The target is an antitoxin, or possibly one domain of it, from unclassified Candidatus Altiarchaeales: MTTASHYVFMDLEEMIKNGKYSKLHEISEKYSDRYNEDNELQTICDKIINSLATENQQELENIKKDLQQLINTRKMQTGGGSRLWFEDRR

The starting binder is a 122-residue nanobody: QVQLQESGGGSVQPGGSLTLSCAASGYTPSIAVMGWFRQAPGKENEGVAAIGRSTGTVTYADSVKGRFTISRDNAKDTVYLRMNSLKPEDTAIYYCASYGYDPDTKEWKRYWGQGTQVTVSS

Predicted starting complex, target first:
């Protein structure tokens, strides 16, 4: 597993921080191979899009927590610390 | 442009059922979600149900869970809202909506149908 395969989670975390959910489509296309292999990520992102589509703010807040938790879990699966996300493996 | 054509509204007694349908046309590959809103007199718009094109993931408002079912027919770009156990509180104008990413403007766009009246009264 390479450091490049985790950039999707960095971009998703920035999206959450900035509240710019318009970037979700661009992120999914930019990292399409990694995005398409992660069914749990796809389902959570579809729930985000559904909550935006129906303007359900309470559901959006709940799902944002779920996405953040998934991001944190994926970071731990790859190296046990957030700093390891940002370094190339040798 | 996406165009939405609704049908299926009407009047029923409490406990009754109705099925709304919404056919999408135009540039439908850009649609990520289709769903339903409703607006009752004196209330704000409420998102009722949505179904995603990609995974078929469905979501519902708490007020309709267990009574309403959203589904789709991908061959016809059509979504349905089956409404069971209808209550007077479900009386509203129901709007079909599509929600999709427009790559030209880099914005999410929502398109609306004209609305169909659902009335639940004895």

Numbering runs sequentially along each chain, without an antibody scheme. All structures and effects on binding here are computed, not measured.

The site is mostly helical. The binder's CDR2 loop meets the target's polar Asp46, Lys47 and Asn50. Binder Val33 (CDR1), Phe37 (framework) and Tyr99 (CDR3) cover a largely nonpolar patch of target Ile49, Leu52, Ala53 and Thr54. Other CDR3 residues reach target Tyr21, Ser22, His25 and Glu26, as well as Glu55 in a loop.

## Variant 1

What does S54P+T55N+Y99S do to the starting design?

Result: Predicted affinity is far lower, and no reliable pose emerges. Binder Tyr99 originally rests against target Ile49, Leu52 and Ala53, while binder Thr55 hydrogen-bonds to target Asp46 and binder Ser54 grazes it. Losing the ring or constraining CDR2 with proline could each be costly.

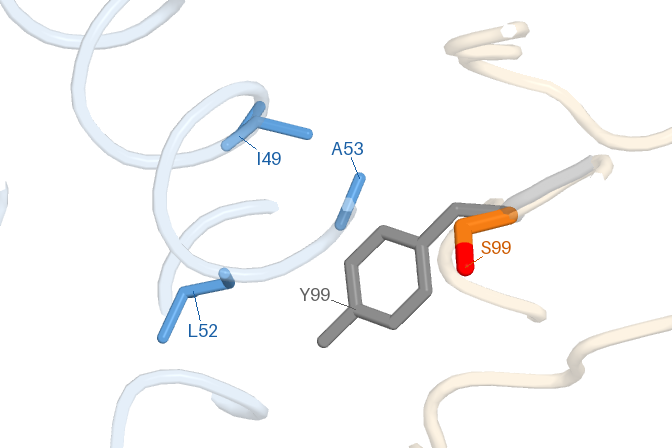
Y99S, laid onto the earlier pose, is shown by target Ile49, Leu52 and Ala53, with the old side chain gray, the new orange and the target blue. These views use one predicted model apiece and draw its polar contacts as dashes; the description keeps to bonds found in a majority of the models.

## Variant 2

What happens with Y99Q alone?

Result: The modelled interaction gets much weaker. With this single mutation, the binder can no longer be placed with confidence. Flexible, polar glutamine is probably a poor substitute for an aromatic ring on the target's nonpolar patch.

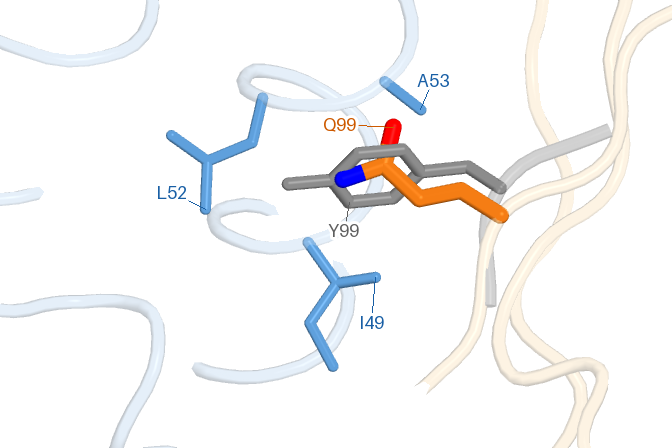
Y99Q is shown beside target Ile49, Leu52 and Ala53.

## Variant 3

How does A50V+S54Y+Y99W fare?

Result: The predicted effect is negative. All three side chains grow, including binder Ala50, which lies against target Asn50. Tryptophan keeps position 99 aromatic, so crowding is a plausible cause, but the pose is too uncertain to tell.

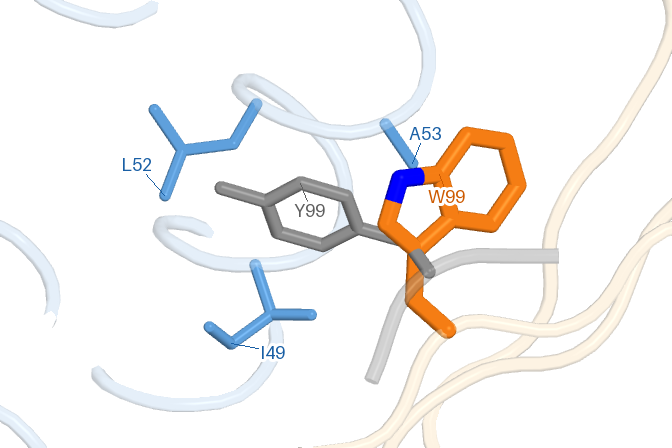
Y99W appears with target Ile49, Leu52 and Ala53.

## Variant 4

What follows from A50G+I51L+G52L+Y99E?

Result: Predicted affinity is much lower, with no dependable pose. Three CDR2 residues near target Asn50 change shape, and a charge replaces the ring of binder Tyr99. Burying glutamate against nonpolar groups is probably unfavorable, though its share is not isolated.

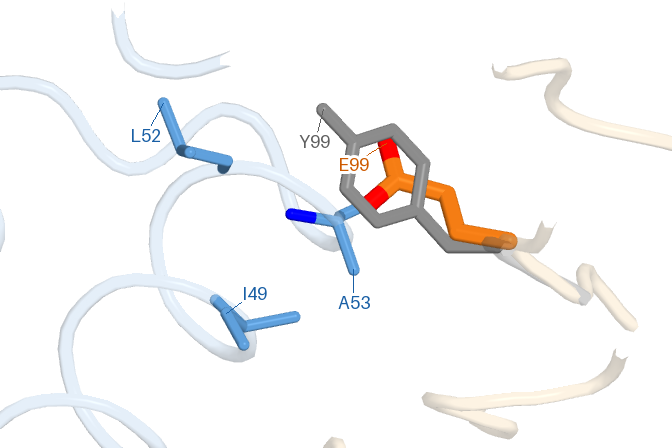
Y99E is overlaid on the earlier pose near target Ile49, Leu52 and Ala53.

## Variant 5

What is the effect of V33L?

Result: The predicted effect is strongly negative. Binder Val33 sits against target Ile49 and Ala53, and with leucine the binding geometry becomes uncertain. Both side chains are hydrophobic, which suggests that there is little room for a longer one.

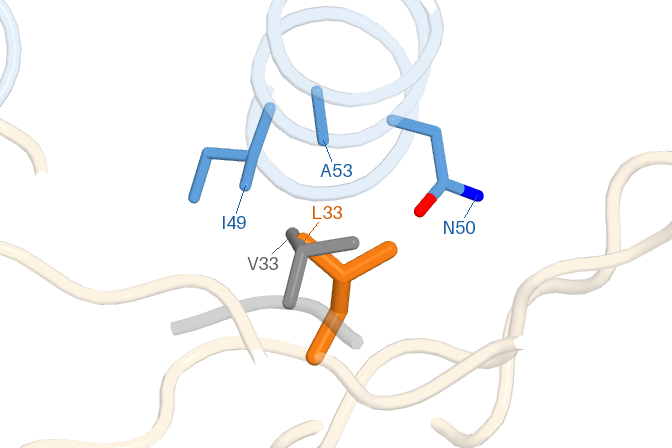
V33L is shown with target Ile49, Asn50 and Ala53.

## Variant 6

How does A50H compare with the starting design?

Result: The modelled interaction gets weaker. Binder position 50 trades contact with target Asn50 for target Thr54. Although binder Trp108 gains target Leu24, binder Thr57 loses its backbone hydrogen bond to target Asn50, and binder Phe37 and Tyr99 lose target Ala53 and Ile49, respectively. The larger ring seems to shift the surrounding interface.

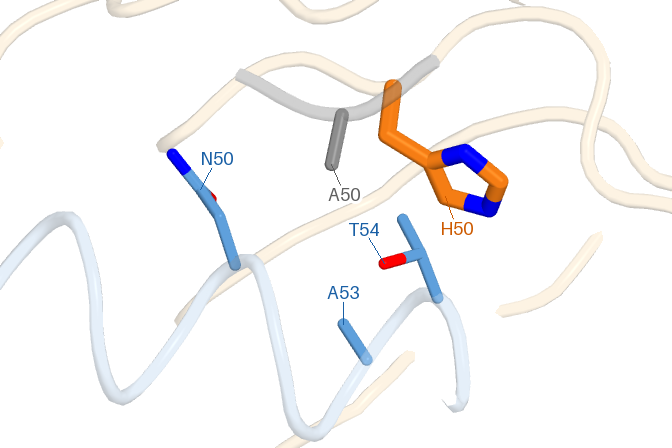
A50H is drawn beside target Asn50, Ala53 and Thr54.

## Variant 7

What comes of I51S+Y101R+K106N+R110G?

Result: Predicted affinity is far lower, and the pose is unresolved. In the starting CDR3, Tyr101 leans on target His25 and hydrogen-bonds to target Glu26. Binder Arg110 forms a salt bridge with target Glu55 and hydrogen-bonds to the target backbone at Leu52 and Ala53. Replacing these two probably matters more than changing binder Ile51 and Lys106, whose contacts are marginal.

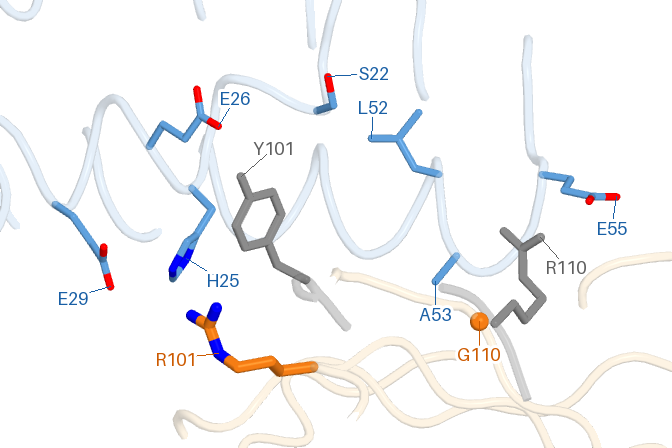
Y101R+R110G is laid onto the earlier pose near target His25, Glu26, Leu52, Ala53 and Glu55.

## Variant 8

What does W108Y do?

Result: The predicted effect is positive, making this the best design so far. In CDR3, tyrosine keeps tryptophan's contacts with target Ser22 and Ile49 but drops its hydrogen bond to the backbone of target Tyr21. Binder Thr55 also picks up target Gln42. The smaller ring may fit more easily, though the contacts do not clearly explain the gain.

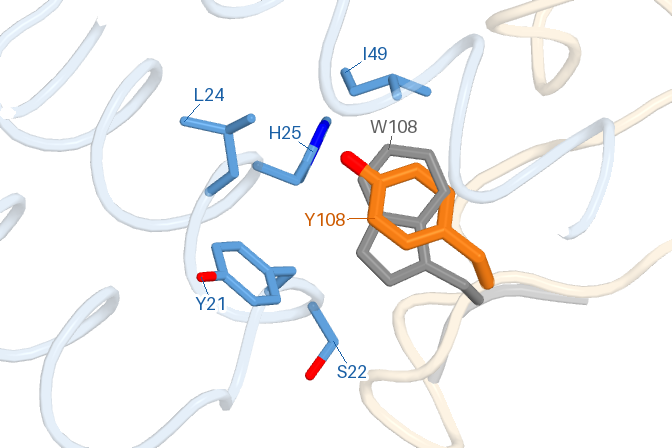
W108Y is shown among target Tyr21, Ser22, Leu24, His25 and Ile49.

## Variant 9

With Tyr108 in the binder, what does G52S+T55S+V58T do?

Result: The modelled interaction gets stronger, and all three mutations are carried forward. Where glycine only skimmed target Asn50, binder Ser52 hydrogen-bonds to target Asp46. Binder Ser55 gives up threonine's packing and backbone bond but keeps a hydrogen bond to that aspartate, and binder Ser54 gains one. Hydroxyls gathered around a carboxylate are a likely source of the gain, while binder position 58 stays peripheral.

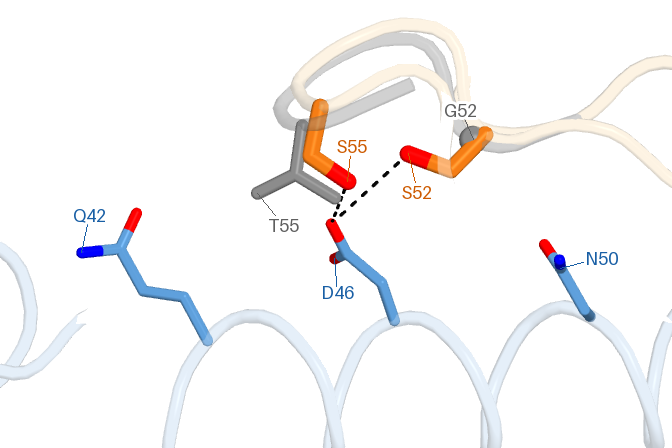
G52S+T55S appears with target Gln42, Asp46 and Asn50.

## Variant 10

How does the best design so far respond to A32K+S54G+S55D+Y101M?

Result: Predicted affinity is much lower. Binder positions 54 and 55 lose their hydrogen bonds to target Asp46, and binder Asp55 puts a like charge beside it, probably causing repulsion. Binder Met101 still meets target His25 but loses the bond to target Glu26. New hydrogen bonds from binder Lys32 to target His25 and binder Asp55 to target Thr43 apparently fail to compensate.

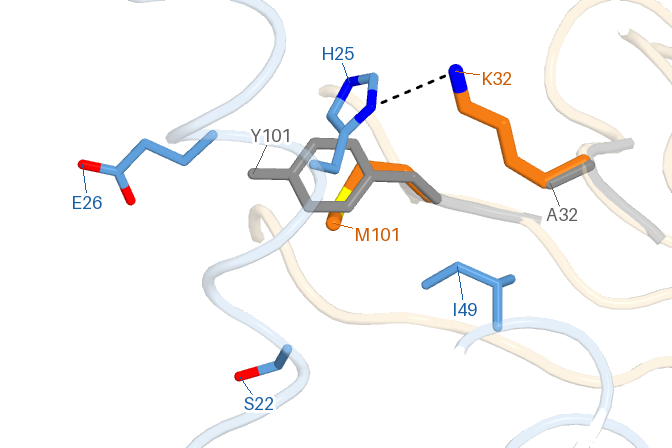
A32K+Y101M is shown with target Ser22, His25, Glu26 and Ile49.

## Variant 11

What happens with S54R?

Result: Predicted affinity is about the same, so the binder keeps Ser54. Arginine exchanges the hydrogen bond to target Asp46 for a salt bridge. The cost of desolvating and ordering a long, charged side chain may cancel the attraction.

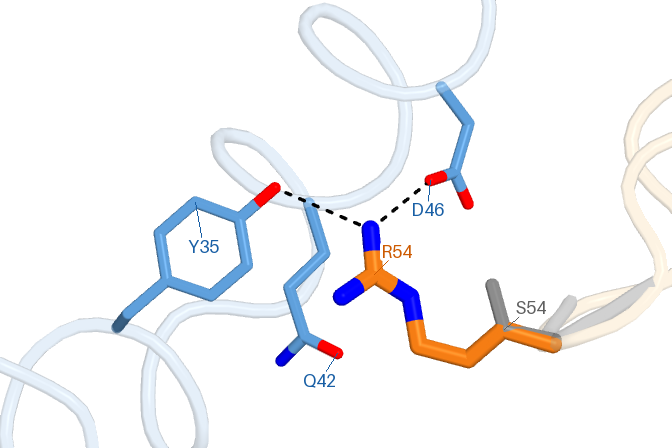
S54R is drawn near target Tyr35, Gln42 and Asp46.

## Variant 12

Where does V33D+T58V+K106R+Y108T lead?

Result: The modelled interaction gets far weaker, leaving no trustworthy pose. Binder Val33, which contacts target Ile49, Asn50 and Ala53, becomes charged, and binder position 108 loses the ring that covers target Ser22 and Ile49. Either seems a likelier cause than the two peripheral mutations.

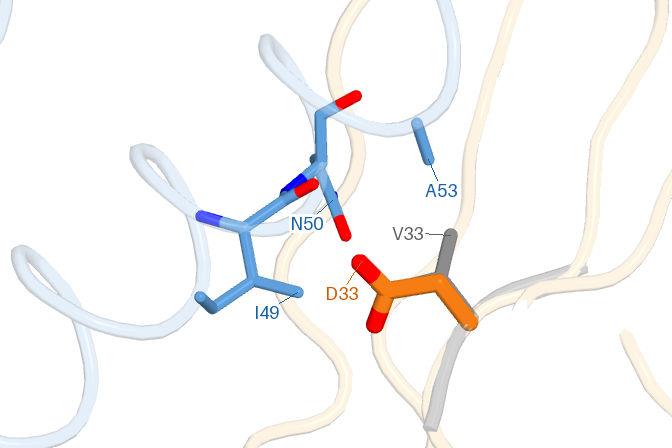
V33D is overlaid on the earlier pose by target Ile49, Asn50 and Ala53.

## Variant 13

How does I51F+S54A+R110E fare?

Result: The predicted effect is strongly negative, and the binder's placement is uncertain. Glutamate replaces the arginine paired with target Glu55, plausibly turning attraction into repulsion. Removing the binder's Ser54 hydroxyl from target Asp46, or adding bulk at binder position 51, may also contribute.

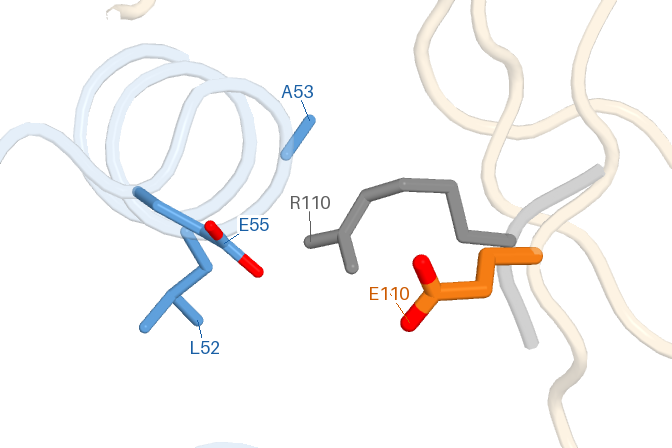
R110E is laid onto the earlier pose beside target Leu52, Ala53 and Glu55.

## Variant 14

What does A50T+T57R+T59D do in CDR2?

Result: Predicted affinity is far lower. Binder positions 57 and 59 lose their hydrogen bonds to target Asn50 and their contacts with target Lys47, while binder Thr50 only brushes the target. Binder Ser54 also loses its bond to target Asp46. This loosening of CDR2 probably outweighs new contacts from binder Tyr108 to target Leu24 and His25.

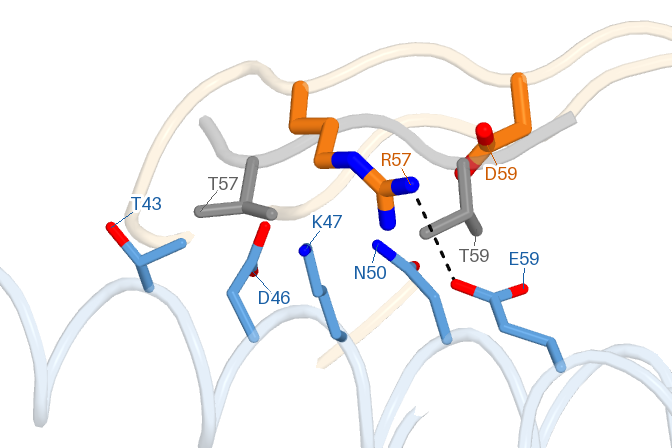
T57R+T59D appears with target Thr43, Asp46, Lys47, Asn50 and Glu59.

## Variant 15

What is the effect of T57I?

Result: The modelled interaction is essentially unchanged, and the mutation is not kept. Isoleucine preserves the backbone hydrogen bond to target Asn50 and contact with target Lys47, swapping target Asp46 for Thr43. Binder Ser54 loses its bond to target Asp46. A backbone bond needs no side-chain hydroxyl, which may explain the tolerance.

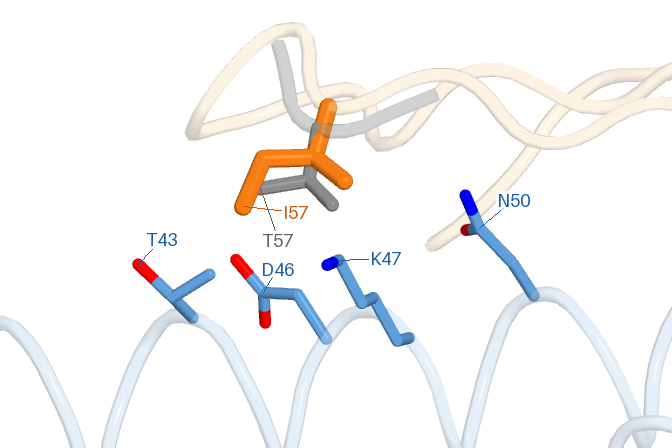
T57I is shown beside target Thr43, Asp46, Lys47 and Asn50.

## Variant 16

What comes of S54G+S55A+T59R+Y99K?

Result: The modelled interaction gets much weaker, without a reliable pose. Two hydroxyls that bond to target Asp46 disappear, arginine replaces a threonine lying against target Lys47, and lysine replaces the ring on the nonpolar patch. Lost bonds, repulsion and poorer packing could all play a part.

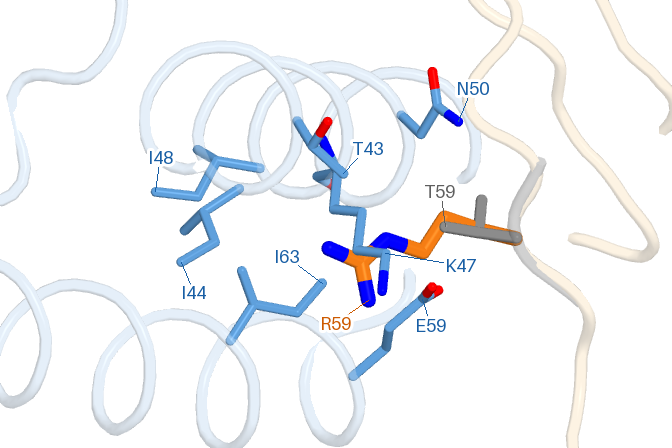
T59R is overlaid on the earlier pose near target Lys47, Asn50 and Glu59.

## Variant 17

What follows from V33A+T57I+G100T+Y101W?

Result: Predicted affinity is higher, and this becomes the best design so far. Binder Trp101 spreads across target Ser22, His25 and Glu26, hydrogen-bonding to the histidine where tyrosine bonded to the glutamate. Binder Ile57 adds target Thr43, and binder Ser52 and Ser55 gain backbone hydrogen bonds to target Asn50 and Asp46, respectively.

Meanwhile, binder Ala33 retains only faint contact, binder Thr100 makes no steady contact, and binder Tyr99 leaves target Ile49. The broader ring and a better-seated CDR2 may account for the gain, but no single mutation can be credited.

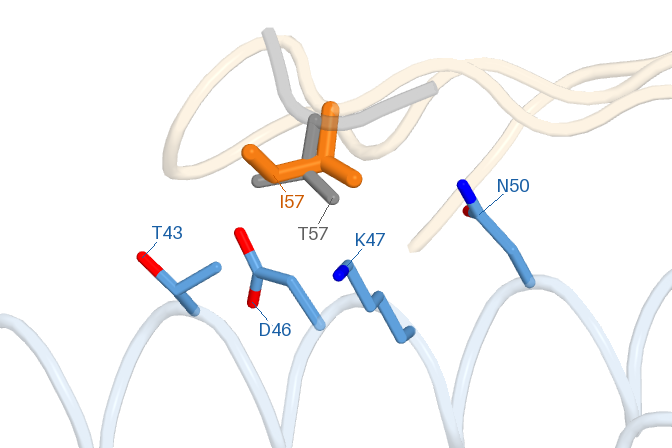
T57I is drawn with target Thr43, Asp46, Lys47 and Asn50.

## Variant 18

How does P29D+I57T+R110K compare with that design?

Result: The predicted effect is roughly neutral, so these mutations are not kept. Binder position 29, in CDR1, still has no steady contact. Binder Thr57 loses target Thr43 but keeps its backbone bond, and binder Tyr99 regains target Ile49. Binder Lys110 loses the bond to target Leu52 yet keeps the one to target Ala53 and the salt bridge with target Glu55, suggesting that positive charge does much of arginine's work.

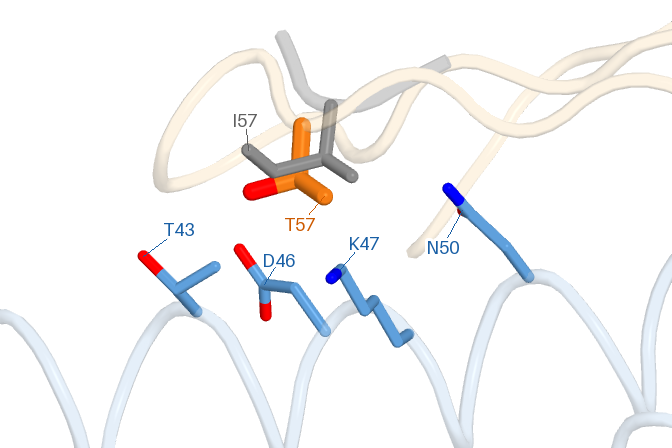
I57T appears beside target Thr43, Asp46, Lys47 and Asn50.

## The overall best design

Variant 17 is the overall best, with this sequence: QVQLQESGGGSVQPGGSLTLSCAASGYTPSIAAMGWFRQAPGKENEGVAAISRSSGITTYADSVKGRFTISRDNAKDTVYLRMNSLKPEDTAIYYCASYTWDPDTKEYKRYWGQGTQVTVSS

It carries V33A+G52S+T55S+T57I+V58T+G100T+Y101W+W108Y. Its predicted affinity is far higher than the starting design's, and its interface is modelled with confidence.

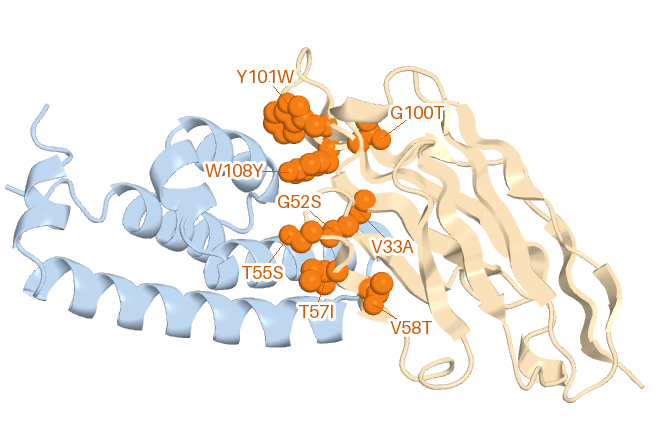
The whole final complex shows the target in pale blue and the binder in pale orange, with side chains that differ from the start as orange spheres.

## What this target wants from a binder

The predictions favor aromatic cover for the target's nonpolar patch, supplied by binder Phe37 and Tyr99. Every variant replacing Tyr99 has lower predicted affinity, although only glutamine is tested alone. Near target Ser22 and His25, they favor tyrosine over tryptophan at binder position 108 and, as part of a combination, tryptophan at 101.

Around target Asp46, they favor hydrogen-bond donors, notably binder Ser52 and Ser55, with serine or arginine at 54. Target Asn50 is met by binder Ala50, Thr59 and the backbone of position 57, which accepts threonine or isoleucine. Opposite target Glu55, they favor a positive side chain at binder position 110.

The predictions argue against extra bulk at binder positions 33 and 50, where leucine and histidine, respectively, weaken the modelled interaction on their own. Less directly, through combined mutations, they also argue against charges on the nonpolar patch and acidic side chains facing target Asp46 or Glu55.